The target was Immunity protein 35 of a polymorphic toxin system from Actinomycetes, possibly a single domain of it.

Target sequence: MNIQELSALLQSKGVPADAYSIGSDSNESYCLLLEQGSWHVYYSERGNRNEERVYTSEADACQALLDMLLRDRTVQSYMRDN

Starting nanobody (both chains numbered sequentially): QVQLQESGGGLVQPGGSLRLSCAASGRGFSFRPVSWFRQAPGKEREFVAVAGGGGGSTFYADSVQGRFTVSRDDAKNTVYLQMNSLKPEDTAVYYCAIERINTEEPEYYYWGQGTQVTVSA

The two are predicted to dock like this:
Amino acid sequence: MNIQELSALLQSKGVPADAYSIGSDSNESYCLLLEQGSWHVYYSERGNRNEERVYTSEADACQALLDMLLRDRTVQSYMRDN
Amino acid sequence: QVQLQESGGGLVQPGGSLRLSCAASGRGFSFRPVSWFRQAPGKEREFVAVAGGGGGSTFYADSVQGRFTVSRDDAKNTVYLQMNSLKPEDTAVYYCAIERINTEEPEYYYWGQGTQVTVSA
Repeated sequence: MNIQELSALLQSKGVPADAYSIGSDSNESYCLLLEQGSWHVYYSERGNRNEERVYTSEADACQALLDMLLRDRTVQSYMRDN
Repeated sequence: QVQLQESGGGLVQPGGSLRLSCAASGRGFSFRPVSWFRQAPGKEREFVAVAGGGGGSTFYADSVQGRFTVSRDDAKNTVYLQMNSLKPEDTAVYYCAIERINTEEPEYYYWGQGTQVTVSA
């Protein structure tokens, strides 16, 4: 799975668009970035990267972002009610 | 980060109405539930109402059900608490709160500063 396929999958599942950011850091969202040849996945809060994970594979990073979003209690509640 | 500011409190007679506002700054407001809590002097902070994210469900404490209505305007990043049929026991400082997600800190909410509501003859 690449980032284009991930983005389409997230939309099809009803994940709120402002809960994640692919390609850039956005505060109060789960982020996926390519930095210096490595894929970084984390939650951005107050200028911090919470639970940051680093992957060499785009596919592994995409799966990690998907898993983080689908396990998030707030995202789950939104998806259930919308 | 996320900052919350309450307004609309004041002095009102029993049976009166007030509308409180909670203005939020920051991203991610629209998908996150926003709650109202209140705290009377000498009492613990108690839940009042919650507006679910997006078009999500609302929920009310039994003590305010049927008298209070929570609503949101996501374009303005604002949540409202319409308080009708106010009683002296509704006297408290009212706080809005938004749930923090994926935090490493023990505090699970971002809190506003509070607005005083006083219901007195």

All structures and binding changes described here were predicted by computation, and none was observed experimentally.

With F31→I + Y108→D adopted, design 1 was predicted to bind more loosely than the starting nanobody, which remained the incumbent. In CDR1, F31 had lain against target P16, D18, A19, T74 and Y78, whereas Y108 in CDR3 had made no lasting contact. The variant could not be placed reliably, leaving it unclear whether the smaller side chain or the added charge was responsible.

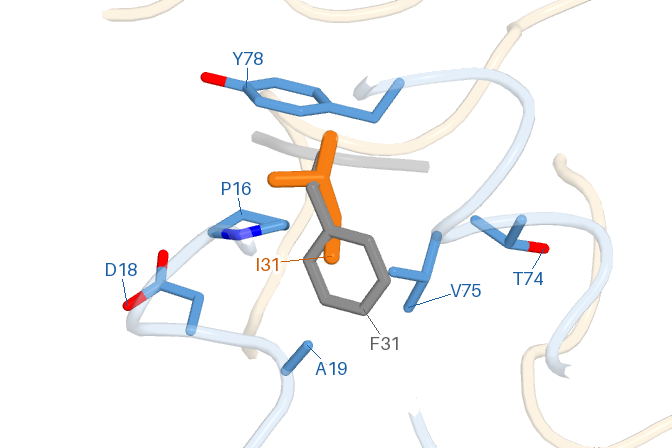
F31→I is shown with target P16, D18, A19, T74, V75 and Y78, the old side chain in gray, the new in orange and the target in blue. Throughout, dashed lines are the polar contacts of just the one model drawn; only those that persist from model to model count as bonds in the text.

Design 2 combined P33→A + R100→T, and the predicted verdict was a large loss. P33 in CDR1 had only grazed target T74. R100 in CDR3 had formed a salt bridge with target E45, despite the like charge of target R46 nearby. No dependable complex emerged. Threonine cannot replace that bridge, and removing proline may also have loosened CDR1.

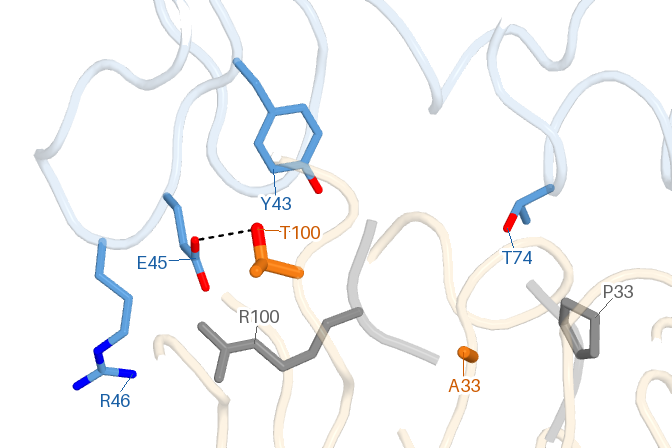
R100→T and P33→A are shown with target Y43, E45, R46 and T74.

Against the target, design 3, R32→K + Y110→T, was predicted to perform far worse than the incumbent. Both original residues had held target E28: R32 in CDR1 through a salt bridge, while also resting on target T74, and Y110 in CDR3 through a hydrogen bond and packing. The new binding mode was uncertain. Lysine keeps the charge but lacks arginine's broad hydrogen-bonding group, and threonine lacks tyrosine's reach, so the hold on E28 may have weakened from both sides.

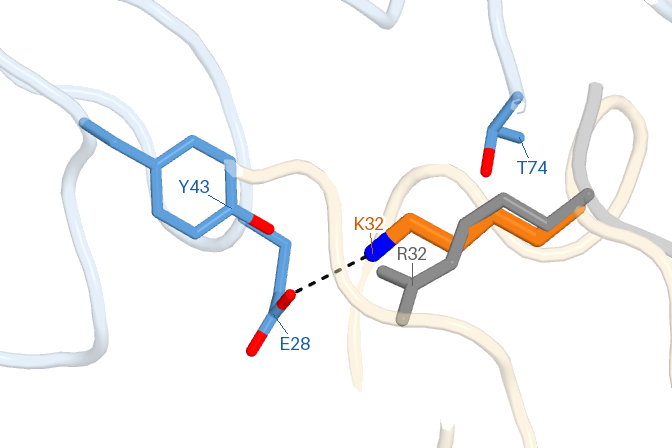
R32→K is shown with target E28, Y43 and T74.

Once R27→N + F31→S was introduced in design 4, binding was predicted to be much weaker. R27 in CDR1 had hydrogen-bonded to the target backbone at A17, D18 and Y20 and to target S29, and had packed against target D18 and S26. The variant had no well-defined placement. Asparagine was probably too short to span that site, and serine offered little to the largely nonpolar patch that F31 had covered.

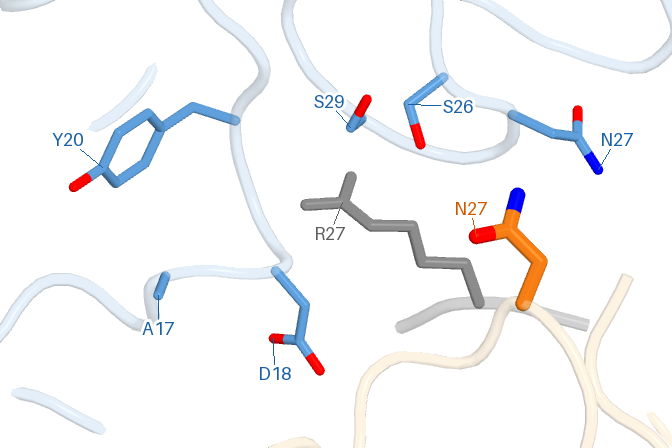
R27→N is shown with target A17, D18, Y20, S26, N27 and S29.

For design 5, S57→G + I101→M + N102→G, the computed verdict was neutral, and the incumbent was kept. In CDR3, I101 had packed against target Y43 and T74, and the longer, flexible methionine also reached target Y30 and D72. Binder E99 gained a hydrogen bond to target T74. N102 had hydrogen-bonded to target Y30 and N50 and lain against Y30 and Y43, whereas glycine made only backbone hydrogen bonds, to target Y30 and D72. In CDR2, S57→G removed a marginal contact with target D81. Gains and losses may have cancelled.

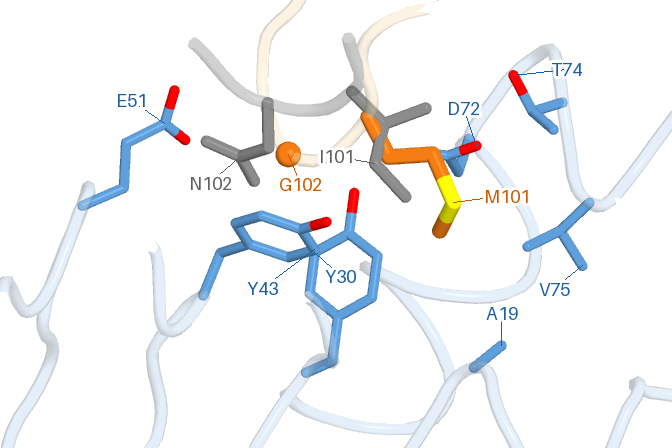
I101→M and N102→G are shown with target A19, Y30, Y43, E51, D72, T74 and V75.

The R27→P + N102→Q form, design 6, fell below the incumbent in predicted binding. Proline could supply none of R27's hydrogen bonds around target D18. Glutamine kept the amide of N102 but on a longer arm, which may have fitted poorly beside target Y30 and Y43. Without a trustworthy structure, both explanations remained tentative.

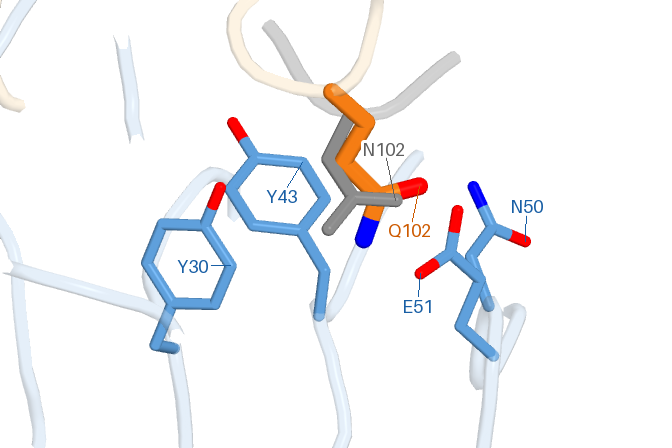
N102→Q is shown with target Y30, Y43, N50 and E51.

Carrying S57→G + E99→N, design 7 was expected to bind far more loosely, and its position on the target was unresolved. E99 in CDR3 had formed a salt bridge with target R73, which the shorter, neutral asparagine could not reproduce. Because G57 had been tolerated in design 5, the loss of the glutamate was the likelier cause.

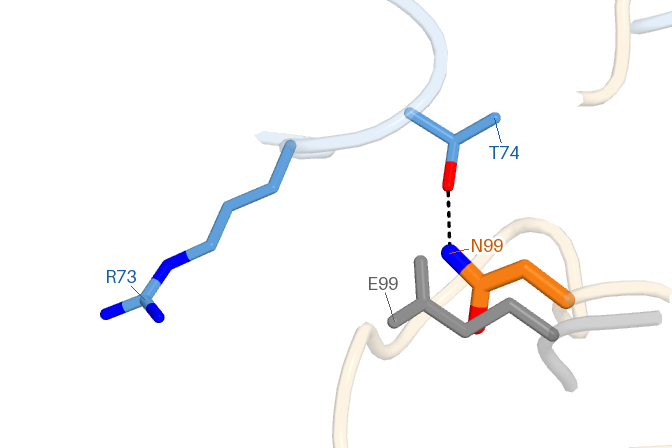
E99→N is shown with target R73 and T74.

Design 8 tested R27→Q + F29→W + G53→L and returned a large predicted loss, with no convincing complex. Glutamine lacked the charge and reach that R27 had brought to the site around target D18. F29 in CDR1 had made no persistent contact, but a larger ring could have distorted the loop. Leucine in CDR2 might have displaced the backbone hydrogen bond from G53 to target N82. These effects could not be separated.

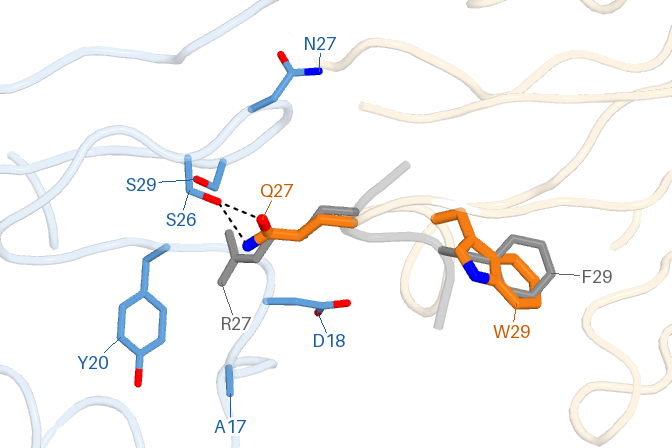
R27→Q and F29→W are shown with target A17, D18, Y20, S26, N27 and S29.

In design 9, the G55→D + Y110→F form was predicted to fare much worse than the incumbent. G55 in CDR2 had bonded through its backbone to target N82, and aspartate brought a negative charge to a loop near target D81. Phenylalanine kept the ring of Y110 but not the hydroxyl suited to bonding with target E28. Either change could have contributed, as the model found no reliable arrangement.

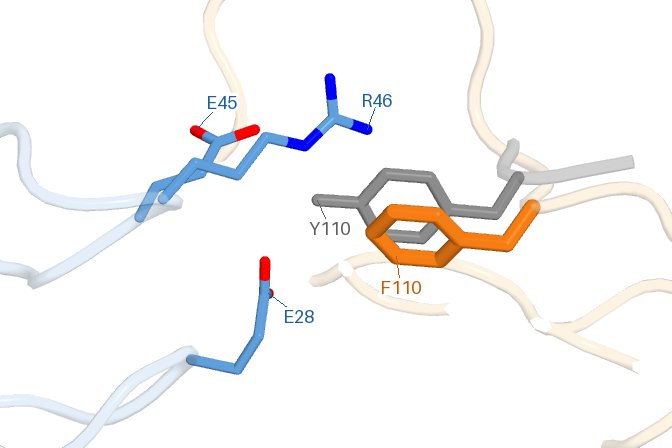
Y110→F is shown with target E28, E45 and R46.

With F31→I + I101→M + Y108→D in place, design 10 was predicted to bind more tightly and became the incumbent. I31 still packed against target P16, A19 and Y78, though no longer against D18 or T74, and D108 made no stable contact. M101 again added target Y30 and D72 to the contacts with Y43 and T74. New hydrogen bonds joined binder R27 to target S26, binder R32 to target Y43 and binder E99 to target T74. This design differed from design 1 only by I101→M, so methionine turned a predicted loss into a gain in this background, probably by filling its site more completely.

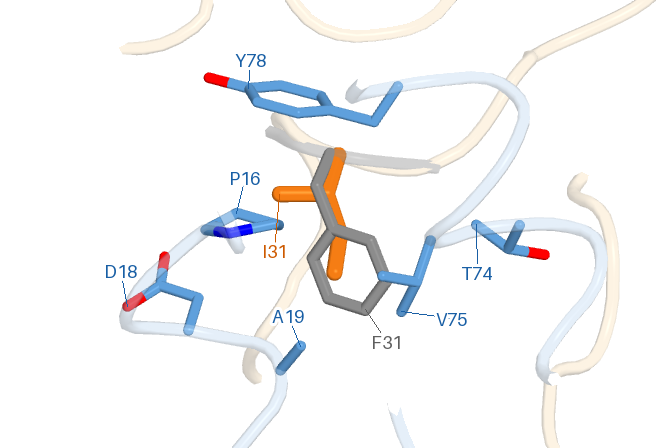
F31→I is shown with target P16, D18, A19, T74, V75 and Y78.

Design 11 added G52→K + G53→P in CDR2. The predicted verdict was a gain, and it became the incumbent. G52 had made no regular contact, while lysine just reached the oppositely charged target D81. Position 53 exchanged its backbone hydrogen bond to target N82 for proline packing against target Y78. Hydrogen bonds also appeared from binder Q1, R27 and S30 to target E28, S29 and D18, respectively. Charge complementarity and stiffening of a glycine-rich loop were both plausible contributors.

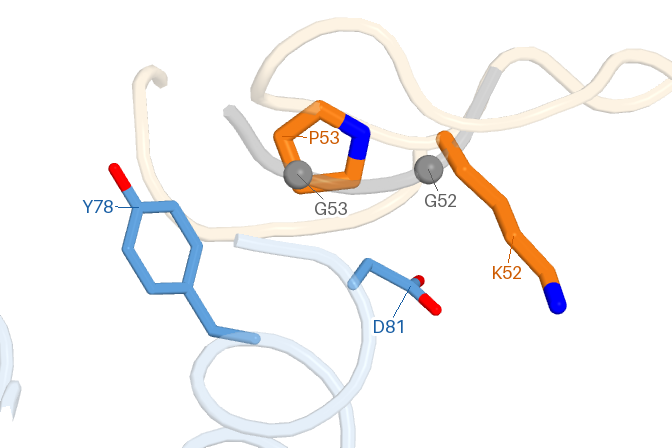
G53→P and G52→K are shown with target Y78 and D81.

Against the target, design 12, G55→R + S57→G, was predicted to outperform the incumbent and replaced it. Neither CDR2 position had held a steady contact in design 11. R55 restored a backbone hydrogen bond to target N82, G57 stayed clear of the target, and framework residue Q1 came to rest against target R46. Since the restored bond did not use the arginine side chain, the contacts explained the gain only in part.

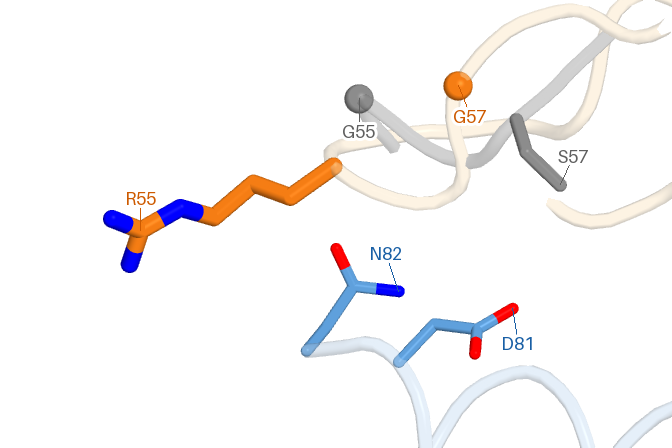
G55→R and S57→G are shown with target D81 and N82.

Once R32→L + T103→I + Y110→W was adopted in design 13, predicted binding weakened sharply. In the incumbent, R32 had gripped target E28 through a salt bridge, packing and a bond to its backbone, and had hydrogen-bonded to target Y43. Y110 had hydrogen-bonded to target E28 and E45, while T103 in CDR3 had only brushed target R73. The variant's orientation was indeterminate, but leucine and the bulkier tryptophan probably left these acidic residues without suitable partners.

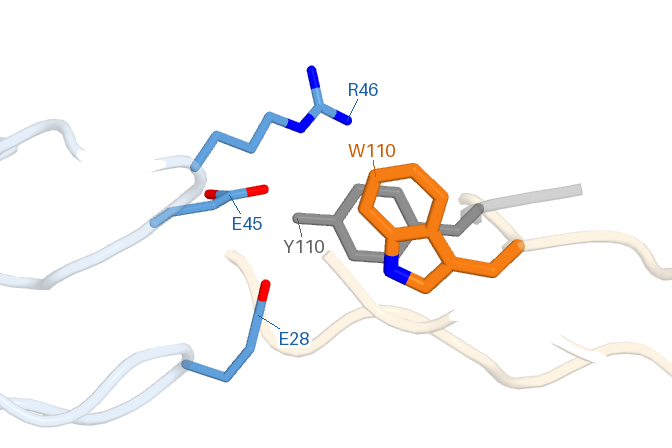
Y110→W is shown with target E28, E45 and R46.

For design 14, I31→M + R55→P + M101→Q, the computed verdict was a large loss, and no credible complex was obtained. I31 had packed against target P16, D18, A19 and Y78, a fit that flexible methionine may not have preserved. Proline constrains the backbone and lacks its NH, which could have broken the bond from position 55 to target N82. Glutamine put a polar amide where M101 had nestled against target Y30 and Y43.

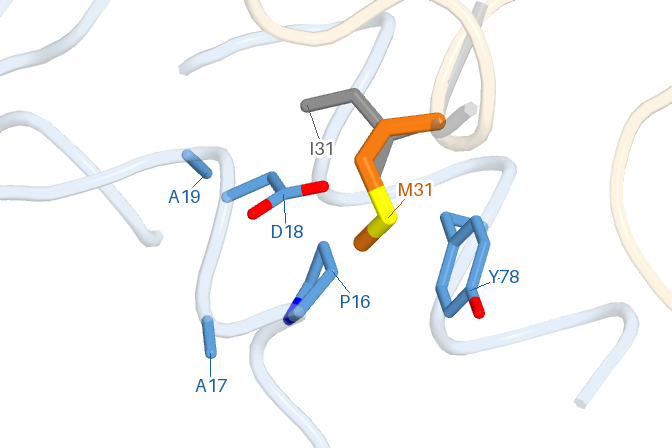
I31→M, overlaid on the incumbent's pose, is shown with target P16, A17, D18, A19 and Y78.

The R27→S + R32→I form, design 15, was predicted to perform far below the incumbent. By this stage R27 formed a salt bridge with target D18 and hydrogen bonds to its backbone and to target S26 and S29, while R32 engaged target E28 and Y43. The variant could not be positioned with confidence. Both replacements were short and uncharged, so CDR1 presumably lost its hold on both acids.

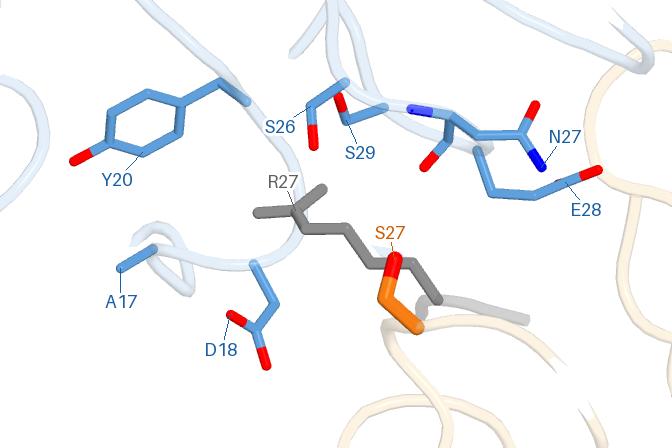
R27→S, overlaid on the incumbent's pose, is shown with target A17, D18, Y20, S26, N27, E28 and S29.

With R55→G + M101→G, design 16 was expected to bind much more loosely. G55 kept the backbone hydrogen bond to target N82, but G101 only skimmed target E28, Y43 and D72 where methionine had packed against Y30, Y43, D72 and T74. Binder I31 and R32 now lay against target T74, while the hydrogen bonds from binder Q1 to target E28 and binder E99 to target T74 disappeared. The vacated methionine site was the likelier cause, although neither substitution was tested alone.

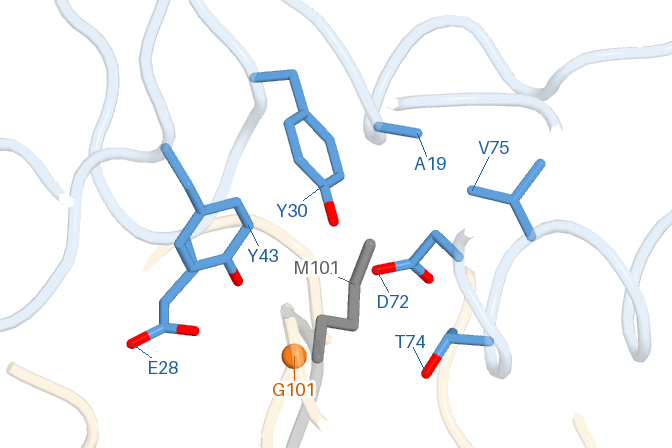
M101→G is shown with target A19, E28, Y30, Y43, D72, T74 and V75.

Design 12 was the best overall and was predicted to bind far better than the starting nanobody. It carried F31→I + G52→K + G53→P + G55→R + S57→G + I101→M + Y108→D, and in its confidently modelled complex K52 formed a salt bridge with target D81.

Final sequence: QVQLQESGGGLVQPGGSLRLSCAASGRGFSIRPVSWFRQAPGKEREFVAVAKPGRGGTFYADSVQGRFTVSRDDAKNTVYLQMNSLKPEDTAVYYCAIERMNTEEPEDYYWGQGTQVTVSA

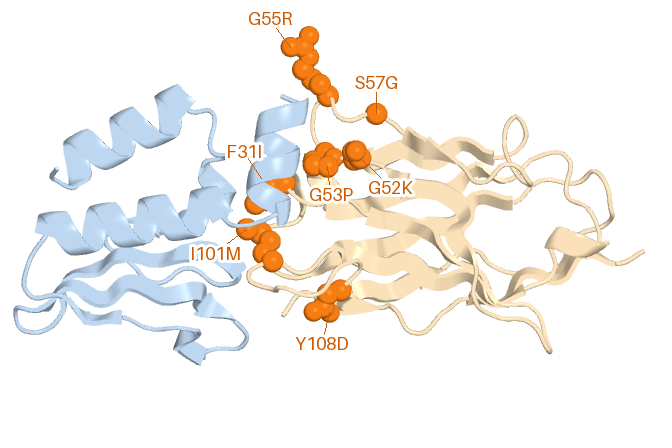
The whole final complex is shown with the target in pale blue, the binder in pale orange and side chains that differ from the start as orange spheres.

Overall, the predictions favored long, positively charged binder side chains facing the target's acids: R27 at D18, R32 at E28, R100 at E45 and K52 at D81. They also favored a tyrosine at binder position 110 to bond with target E28 and E45, and E99 beside target R73 and T74. Nonpolar packing was best supplied by M101 against target Y30, Y43, D72 and T74, the most clearly isolated improvement. It was supported by I31 against target P16, A19 and Y78, P53 against target Y78, and the compact amide of N102 beside target Y30 and Y43. Binder position 55 reached target N82 through its backbone, and accepted arginine there.

The predictions disfavored replacing binder R27, R32, E99, R100 or Y110, even conservatively where that was tried. They also disfavored glycine or glutamine at 101, serine or methionine at 31, and aspartate or proline at 55. Because every design combined substitutions, these preferences for individual positions remained inferences.